# Fitting a minibinder to a surface of charges, loops and aromatic rings

A surface that mixes charged side chains, exposed backbone and aromatic rings poses an awkward chemical problem. Its polar groups are already well served by water, so a binder that covers them has to replace those hydrogen bonds, all while fitting closely against the oily groups nearby. Our target, a peptidoglycan domain protein, presents such a surface to a helical minibinder of 68 residues.

The target sequence is: MDFDEAFERLIGHEGGFVDHPDDPGDATNWGITERVAREQGYTGQMRDMPRSTAREIYRRAYWQRARADQYDPAIGFQLFDAAVNHSIGTAIRFLQRAVGVADDGAVGPVTLQAIAAMPVPDVLARFNAERLEFYTELSTWPSFGKGWVRRVAGNLRYQAEDA

The starting binder is: SEERRRRRRAAVETVLDAYLRSTGKVTSSILSEIVEFFDIGDLQAIQHRRAFEGNPELFREFLEDLAR

In silico complex, binder last:
Amino acid sequence: MDFDEAFERLIGHEGGFVDHPDDPGDATNWGITERVAREQGYTGQMRDMPRSTAREIYRRAYWQRARADQYDPAIGFQLFDAAVNHSIGTAIRFLQRAVGVADDGAVGPVTLQAIAAMPVPDVLARFNAERLEFYTELSTWPSFGKGWVRRVAGNLRYQAEDA
Amino acid sequence: SEERRRRRRAAVETVLDAYLRSTGKVTSSILSEIVEFFDIGDLQAIQHRRAFEGNPELFREFLEDLAR
């Protein structure tokens, strides 16, 4: 799947405009924070962000930075989803742990070779296992764990479809 | 890496001190530091904000979890 298909799959999960009146700069739209929007060159009001602007921010800030297109499409999507929902570094560390290499958050030849040496379904099963373990180890698990697990459950259904 | 863990542990005390000086309020400045030093991601930092306000023990535990 290419970026456009991955974006359409992911954007259905992201919330609309949210504002925090007591602390300007905390607004989000399309699942994009104001900080990320401004870094990507959007100068308008967050509530007015066009969907096409959100698409290009997702492409530049997440898809391209995660280099999601360099992997098997099934791996690329799961990495993209984790990068958006967490961070690129955290998403890369899930992948590195999944394939048994140093989890330094930087993809080099060692990481790429380990991914290529493992069947795609195995990479994805281990990736989602690392993601779930990470959630159980956070002190905020009681507040957010159900939502995190539901998102991974959806990603497991995508894994069954894509791999 | 051990160096990354060491840097994050040092940042835990700095961020926690700022939080306590703000009387348990997670300001935009504190959110930016969490994102920059702990690699948590902007969306997660904002979504967690309300859980930490007035709850210094939970906030410390969260930062320590990220620093592991």
């Amino acid at each position: 799947m290419d970026f456009d298909e991955a974006f359409e799959r992911l954007i259905g999960h992201e919330g609309g405009f949210v504002d925090h009146p007591d602390d300007p700069g905390d607004a989000t739209n399309w699942g994009i924070t104001e900080r990320v929007a401004r870094e990507q060159g959007y100068t308008g009001q967050m509530r007015d962000m066009p969907r096409s602007t959100a698409r290009e921010i997702y492409r530049r800030a997440y898809w391209q930075r995660a280099r999601a297109d360099q992997y098997d499409p099934a791996i690329g999507f799961q990495l993209f989803d984790a990068a958006v929902n967490h961070s690129i570094g955290t998403a890369i560390r899930f992948l590195q742990r999944a394939v048994g290499v140093a989890d330094d958050g930087a993809v080099g030849p060692v990481t790429l070779q380990a991914i290529a040496a493992m069947p795609v379904p195995d990479v994805l099963a281990r990736f989602n296992a690392e993601r779930l373990e990470f959630y159980t180890e956070l002190s905020t698990w009681p507040s957010f764990g159900k939502g995190w697990v539901r998102r991974v459950a959806g990603n497991l259904r995508y894994q069954a479809e894509d791999a | 890496s051990e160096e990354r863990r060491r840097r994050r542990r040092a940042a835990v005390e700095t961020v926690l001190d700022a939080y306590l000086r703000s009387t348990g309020k997670v300001t935009s400045s504190i959110l930016s530091e969490i994102v920059e030093f702990f690699d948590i991601g902007d969306l997660q930092a904002i979504q967690h904000r309300r859980a930490f306000e007035g709850n210094p023990e939970l906030f410390r535990e969260f930062l320590e979890d990220l620093a592991r």

All structures and binding outcomes here are computational estimates, and none has been measured. Each variant makes one mutation in the binder and is compared with the current lead, which at first is the starting design.

## An aromatic ring on helix 3

Q: What is Phe52 to Asn predicted to do to affinity for the target?

A: It lowers predicted affinity sharply. Binder Phe52 rests against target Thr140, whereas the asparagine variant has no reliable bound arrangement. A small polar amide probably cannot replace the ring's broad nonpolar face.

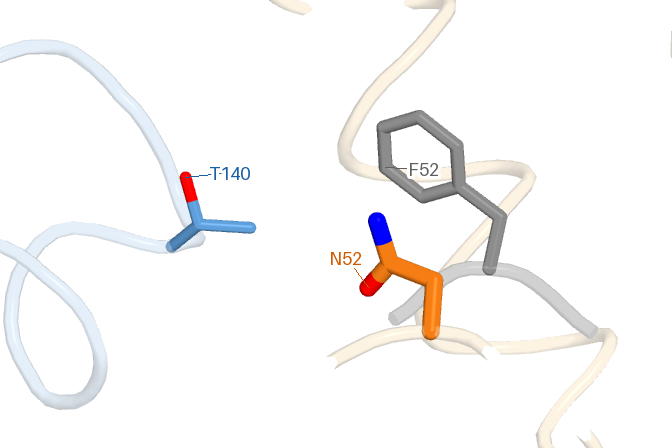
Phe52 to Asn near target Thr140, with the old side chain in gray, the new one in orange and target residues in blue. Here and below, any dashes link polar atoms that lie close in one sampled model; the text counts only contacts that most of the models share.

## The loop before helix 2

Q: How should the Lys25 to Arg variant rank against the current lead in predicted binding?

A: Above it, so Arg25 is carried forward. Both side chains only graze target Asp22, which explains little. Elsewhere, binder Ser32 meets target Arg35, binder Asp39 forms a salt bridge with target Arg65, and binder Arg8 no longer sits near the like charge of target Arg93. These changes may outweigh the losses, which include a salt bridge from binder Asp42 to target Arg35.

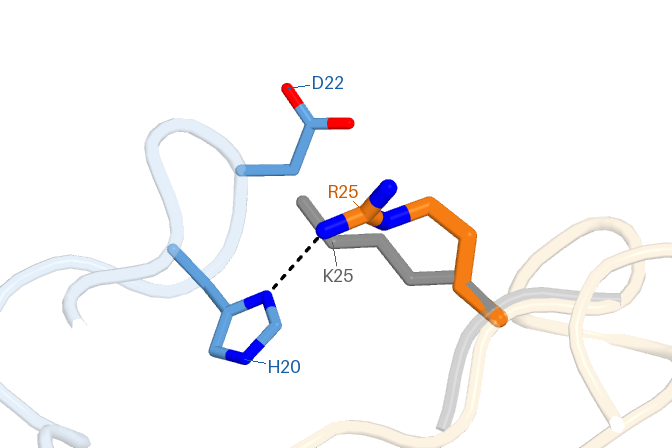
Lys25 to Arg near target His20 and Asp22, with the earlier binder overlaid on the new pose.

## The start of helix 3

Q: Is the Leu43 to Asn variant expected to bind the target worse?

A: Yes, far worse in the prediction. Binder Leu43 lies against target Glu14 and Val84. Asparagine instead hydrogen bonds to the backbone of target Gly31, the binder shifts, and its Asp42 loses hydrogen bonds to target Thr33 and Tyr62. The new polar contact seems a poor trade for leucine's fit.

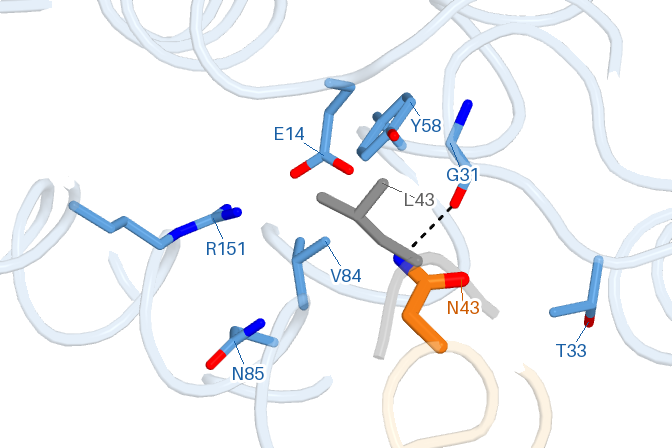
Leu43 to Asn among target Glu14, Gly31, Thr33 and Val84.

Q: Is Leu43 to Arg a predicted upgrade over the current lead?

A: No, it is a predicted downgrade. Arginine forms a salt bridge with target Glu14 and hydrogen bonds to target Gly31, Tyr58 and Asn85, but it also approaches the positive charge of target Arg151, and the binder again shifts. Both polar replacements find partners yet trail leucine, suggesting that nonpolar fit matters more here.

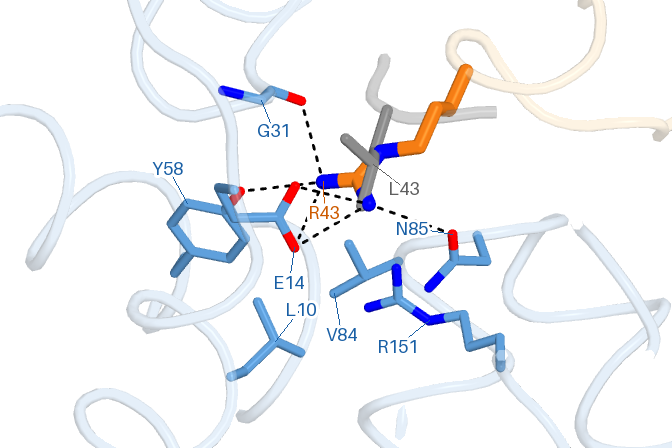
Leu43 to Arg among target Glu14, Gly31, Tyr58, Asn85 and Arg151.

Q: Does Asp42 to Glu improve predicted binding?

A: No, the predicted effect is roughly neutral, and Asp42 stays. Both acids sit against target Thr33 and Val36 and bond to the Thr33 backbone. The longer glutamate adds a hydrogen bond to that threonine's side chain, while its own backbone loses the bond to target Tyr62. Gains and losses may simply cancel.

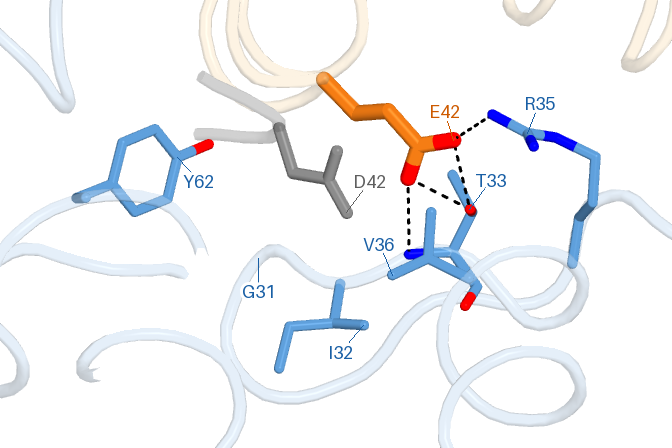
Asp42 to Glu beside target Thr33, Val36 and Tyr62.

## Helices 2 and 3 and the loop between them

Q: What does Ser32 to Tyr do to computed affinity?

A: Computed affinity falls steeply. Either residue on helix 2 touches target Arg35, but with tyrosine the binder moves and its Asp42 loses hydrogen bonds to target Thr33 and Tyr62. Making room for the bulky ring may unseat other parts of the interface.

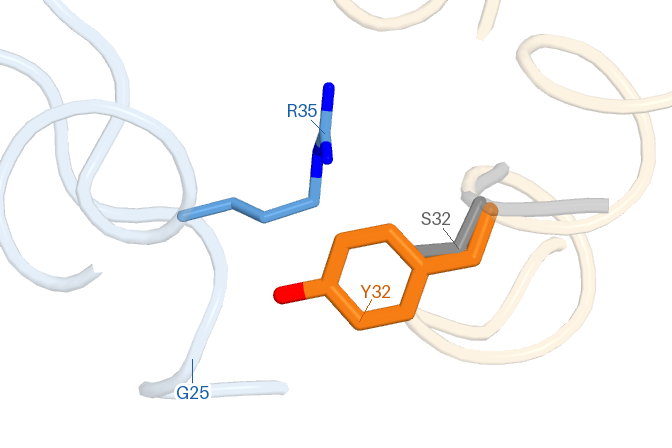
Ser32 to Tyr near target Gly25 and Arg35, with the earlier binder overlaid on the new pose.

Q: Where should the His48 to Phe variant rank against the current lead in modelled binding?

A: Far below it. His48, on binder helix 3, contacts target Phe144, and with phenylalanine the binder cannot be placed with confidence. An aromatic ring alone is apparently not enough, so histidine's smaller size or polar nitrogens may matter.

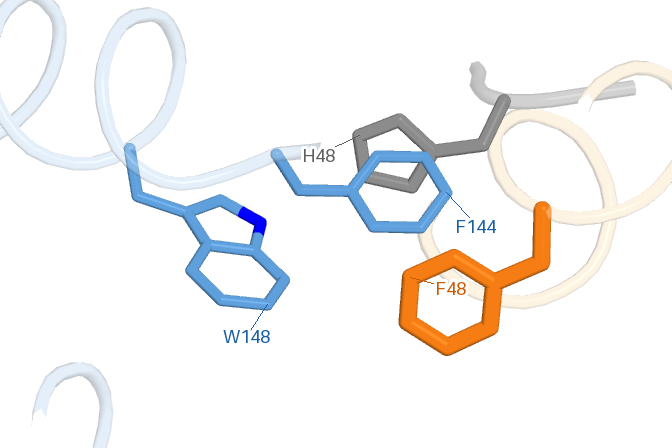
His48 to Phe beside target Phe144 and Trp148.

Q: Is the Asp39 to Pro variant predicted to bind worse?

A: Yes, predicted binding is much worse. In the binder's loop, Asp39 pairs with target Arg65, while proline only skims target His86, Thr90, Arg93 and Phe134. Proline removes the charge and restricts the backbone, and either change could explain why nearby binder Asp42 also loses hydrogen bonds.

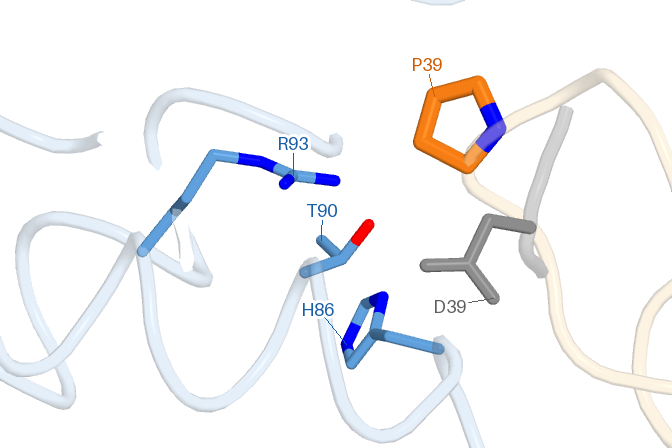
Asp39 to Pro near target His86, Thr90 and Arg93, with the earlier binder overlaid on the new pose.

Q: Is Ile46 to Val an upgrade in predicted binding?

A: No, it is a sideways move, and Ile46 stays. From helix 3, isoleucine reaches target Thr28, Gly31 and Thr33, while the shorter valine keeps only Gly31. A new salt bridge between binder Glu36 and target Arg35 may offset the lost packing.

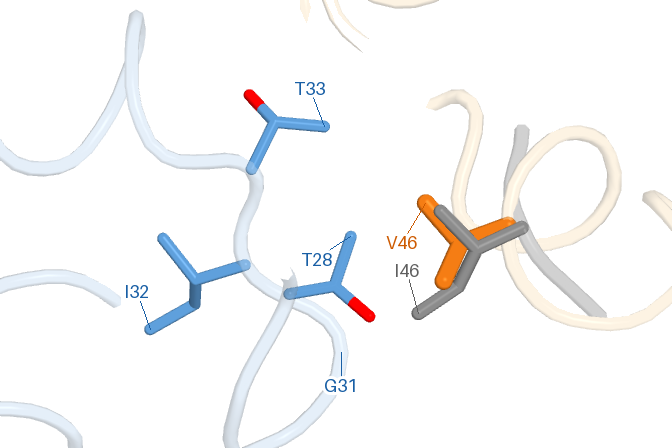
Ile46 to Val beside target Thr28, Gly31, Ile32 and Thr33.

Q: Does His48 to Ile improve modelled binding?

A: No, it makes modelled binding far worse. Histidine's contact with target Phe144 gives way to a complex too uncertain to interpret. With both an aromatic and a branched replacement faring badly, this position seems to need something hydrophobicity cannot supply.

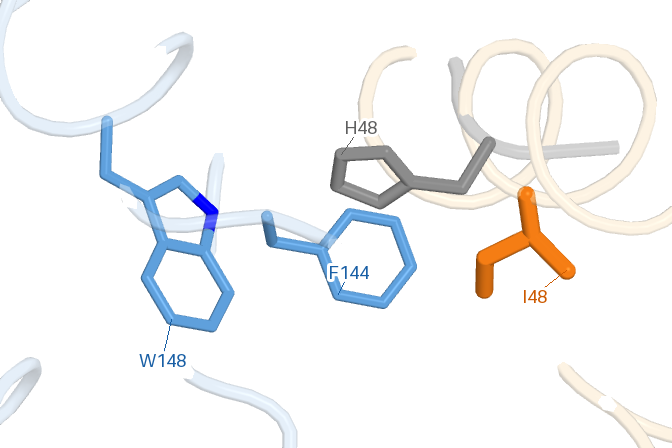
His48 to Ile beside target Phe144 and Trp148.

## The flanking helices, 4 and 2

Q: What is Asp65 to Leu expected to do to affinity?

A: It greatly lowers expected affinity. On binder helix 4, Asp65 lies against target Leu138 and Ser139 and hydrogen bonds to the backbone of target Ser139 and Thr140, as well as the Thr140 side chain. Leucine's side chain can make no such bonds, which probably explains why no dependable complex emerges.

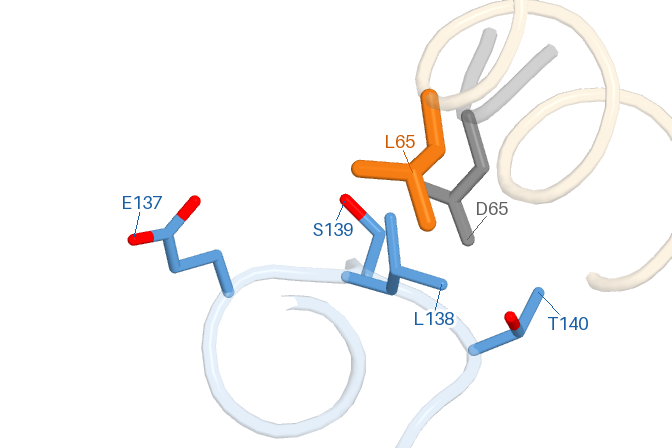
Asp65 to Leu near target Leu138, Ser139 and Thr140, with the variant overlaid on the earlier pose.

Q: How should the Leu31 to Tyr variant rank against the current lead in computed binding?

A: Below it. Leu31, on binder helix 2, has no consistent contact with the target, and tyrosine merely brushes target Asp26 and Thr33. The contacts do not explain the drop.

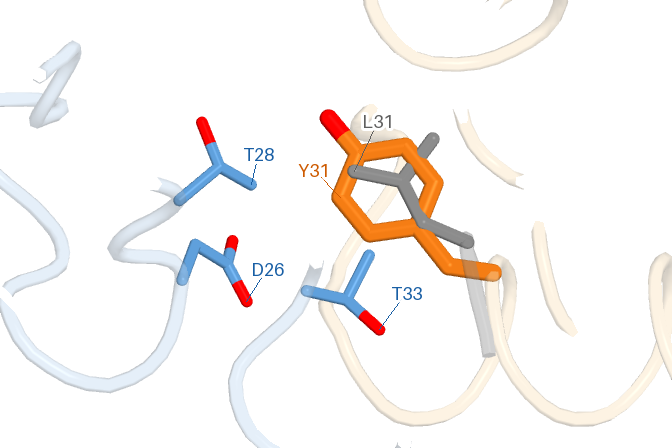
Leu31 to Tyr near target Asp26, Thr28 and Thr33.

## Where helix 4 meets target Phe144

Q: Is the Leu58 to Gln variant expected to bind worse?

A: Yes, it is predicted to bind far worse. Binder Leu58 nestles against target Ser143 and Phe144, and the glutamine variant finds no convincing placement. A polar amide is costly to take out of water and probably a poorer partner for that ring.

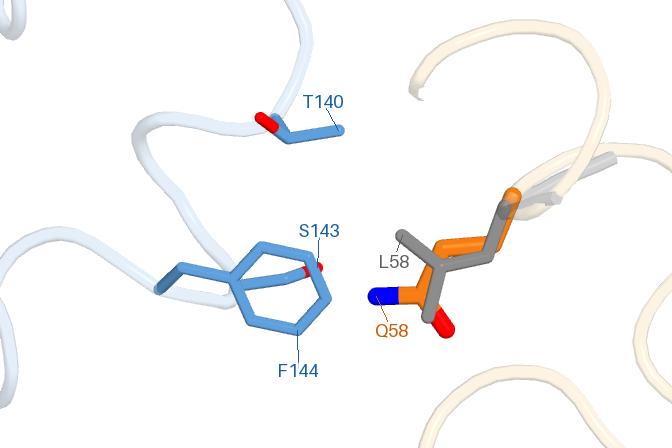
Leu58 to Gln near target Ser143 and Phe144, overlaid on the earlier pose.

Q: Is Leu58 to Glu a predicted upgrade over the current lead?

A: No, it is a large predicted downgrade. A charge replaces the hydrocarbon beside target Phe144, and the binder's position becomes uncertain. Burying a carboxylate without a positive partner would be expensive, a plausible cause here.

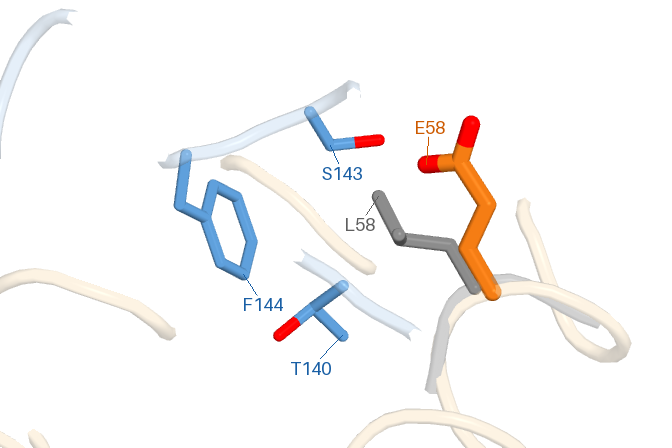
Leu58 to Glu near target Ser143 and Phe144, overlaid on the earlier pose.

Q: Does Leu58 to Ala improve computed binding?

A: No, computed binding becomes much worse, and the model yields no trustworthy complex. Alanine is nonpolar, but its methyl group is probably too short to fill leucine's place against target Ser143 and Phe144.

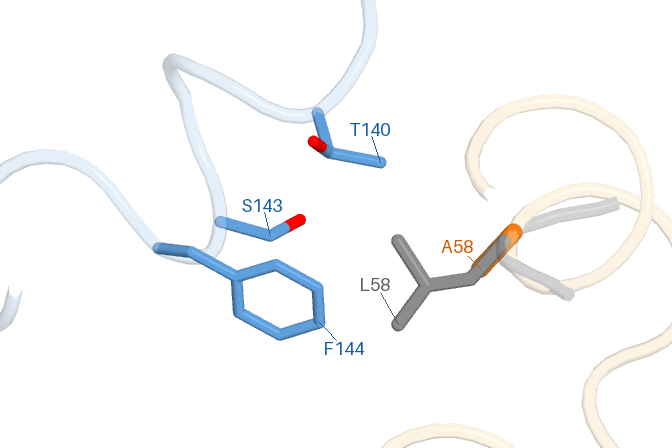
Leu58 to Ala near target Ser143 and Phe144, overlaid on the earlier pose.

Q: What does Leu58 to Val do to predicted affinity?

A: Predicted affinity drops heavily, again without a reliable placement. Valine is oily like leucine, but it is shorter, branches closer to the backbone and suits helices less well. Together, these replacements suggest that the contact with target Phe144 needs both leucine's reach and its nonpolar character.

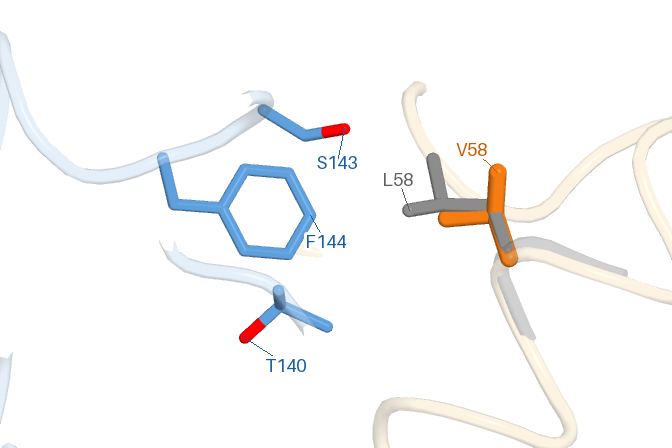
Leu58 to Val near target Ser143 and Phe144, overlaid on the earlier pose.

## Around target Val84, Asn85 and Tyr62

Q: Where should the Gln47 to Leu variant rank against the current lead in predicted binding?

A: Far below it. Gln47, on binder helix 3, makes only glancing contact with target Asn85, yet leucine leaves the bound arrangement unresolved. So light a contact does not account for so large a loss.

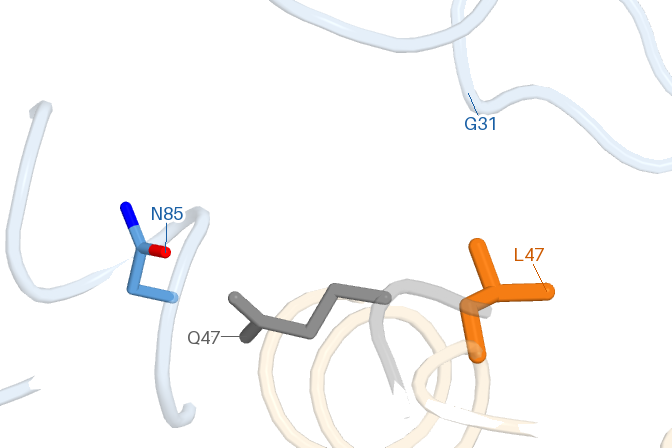
Gln47 to Leu near target Gly31 and Asn85, overlaid on the earlier pose.

Q: Is the Gly41 to Ser variant predicted to bind worse?

A: No, it is predicted to bind far better, and it becomes the current lead. In the loop before helix 3, binder Gly41 hardly reaches target Tyr62, Ala83, Val84 and His86. Serine settles against Tyr62 and Val84, hydrogen bonds to the backbone of Val84 and His86, and also pairs backbone to backbone with His86.

Its small hydroxyl side chain appears to fill a gap while satisfying the polar groups there. Farther away, binder Arg25 gains a salt bridge with target Asp26, although binder Asp39 loses its bridge to target Arg65.

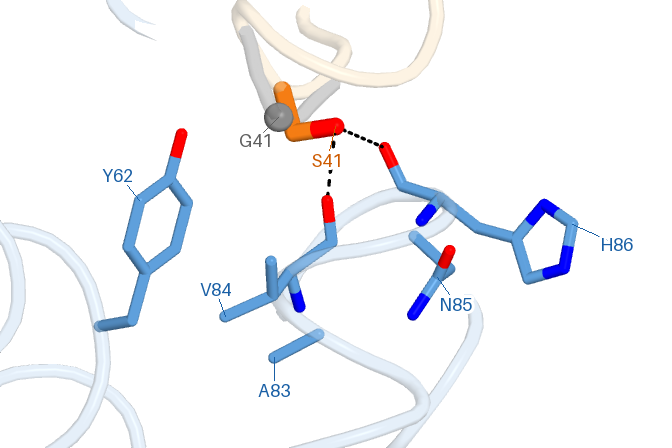
Gly41 to Ser among target Tyr62, Ala83, Val84, Asn85 and His86.

Q: With Ser41 in place, is Asp42 to Glu an upgrade in predicted binding?

A: No, it is a predicted downgrade. Glutamate keeps most of aspartate's contacts but loses the hydrogen bond to the backbone of target Thr33. Binder Ile46 also parts from target Ile32 and Thr33, and binder Arg25 from target Asp26. The same mutation is neutral alongside Gly41, so the Ser41 interface may leave less room for a longer acid.

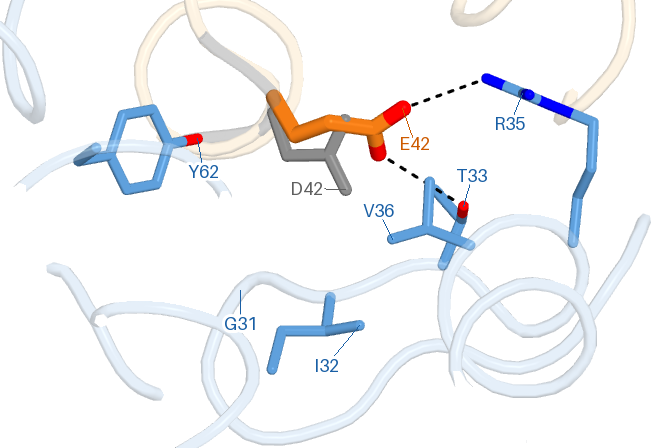
Asp42 to Glu beside target Ile32, Thr33, Val36 and Tyr62.

## What this target wants from a binder

The best design overall carries Lys25 to Arg and Gly41 to Ser. It is predicted to bind far better than the start, and its interface is modelled with confidence.

Its sequence is: SEERRRRRRAAVETVLDAYLRSTGRVTSSILSEIVEFFDISDLQAIQHRRAFEGNPELFREFLEDLAR

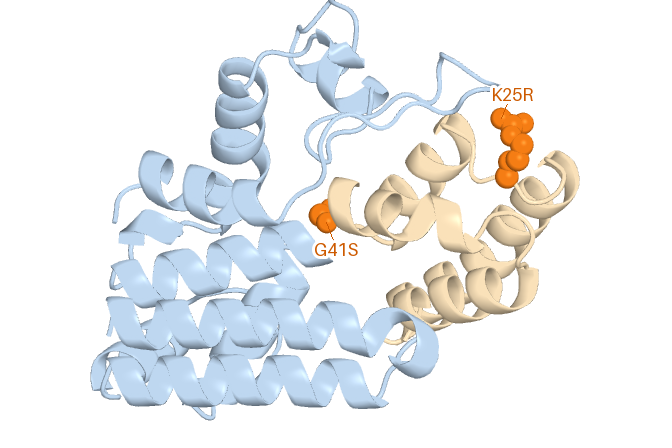
The whole final complex, with the target in pale blue, the binder in pale orange and the mutated side chains, Arg25 and Ser41, as orange spheres.

The predictions favor short polar side chains that meet the target's backbone: binder Ser41 at target Val84 and His86, binder Asp42 at target Thr33, and binder Asp65 at target Ser139 and Thr140. They also prefer arginine to lysine at binder position 25, which in the final model pairs with target Asp23 and Asp26.

For packing, they favor binder Leu43 against target Glu14 and Val84, and binder His48, Phe52 and Leu58 gathered around target Phe144. Binder position 46 accepts isoleucine or valine, at least alongside Gly41.

On the binder, the predictions argue against polar replacements at 43, 52 and 58, shorter side chains at 58, and oily replacements at 47, 48 and 65. They also disfavor tyrosine at 31 or 32, proline at 39, and glutamate at 42 once Ser41 is present. Across these models, a new hydrogen bond seems most useful when the surrounding fit is preserved.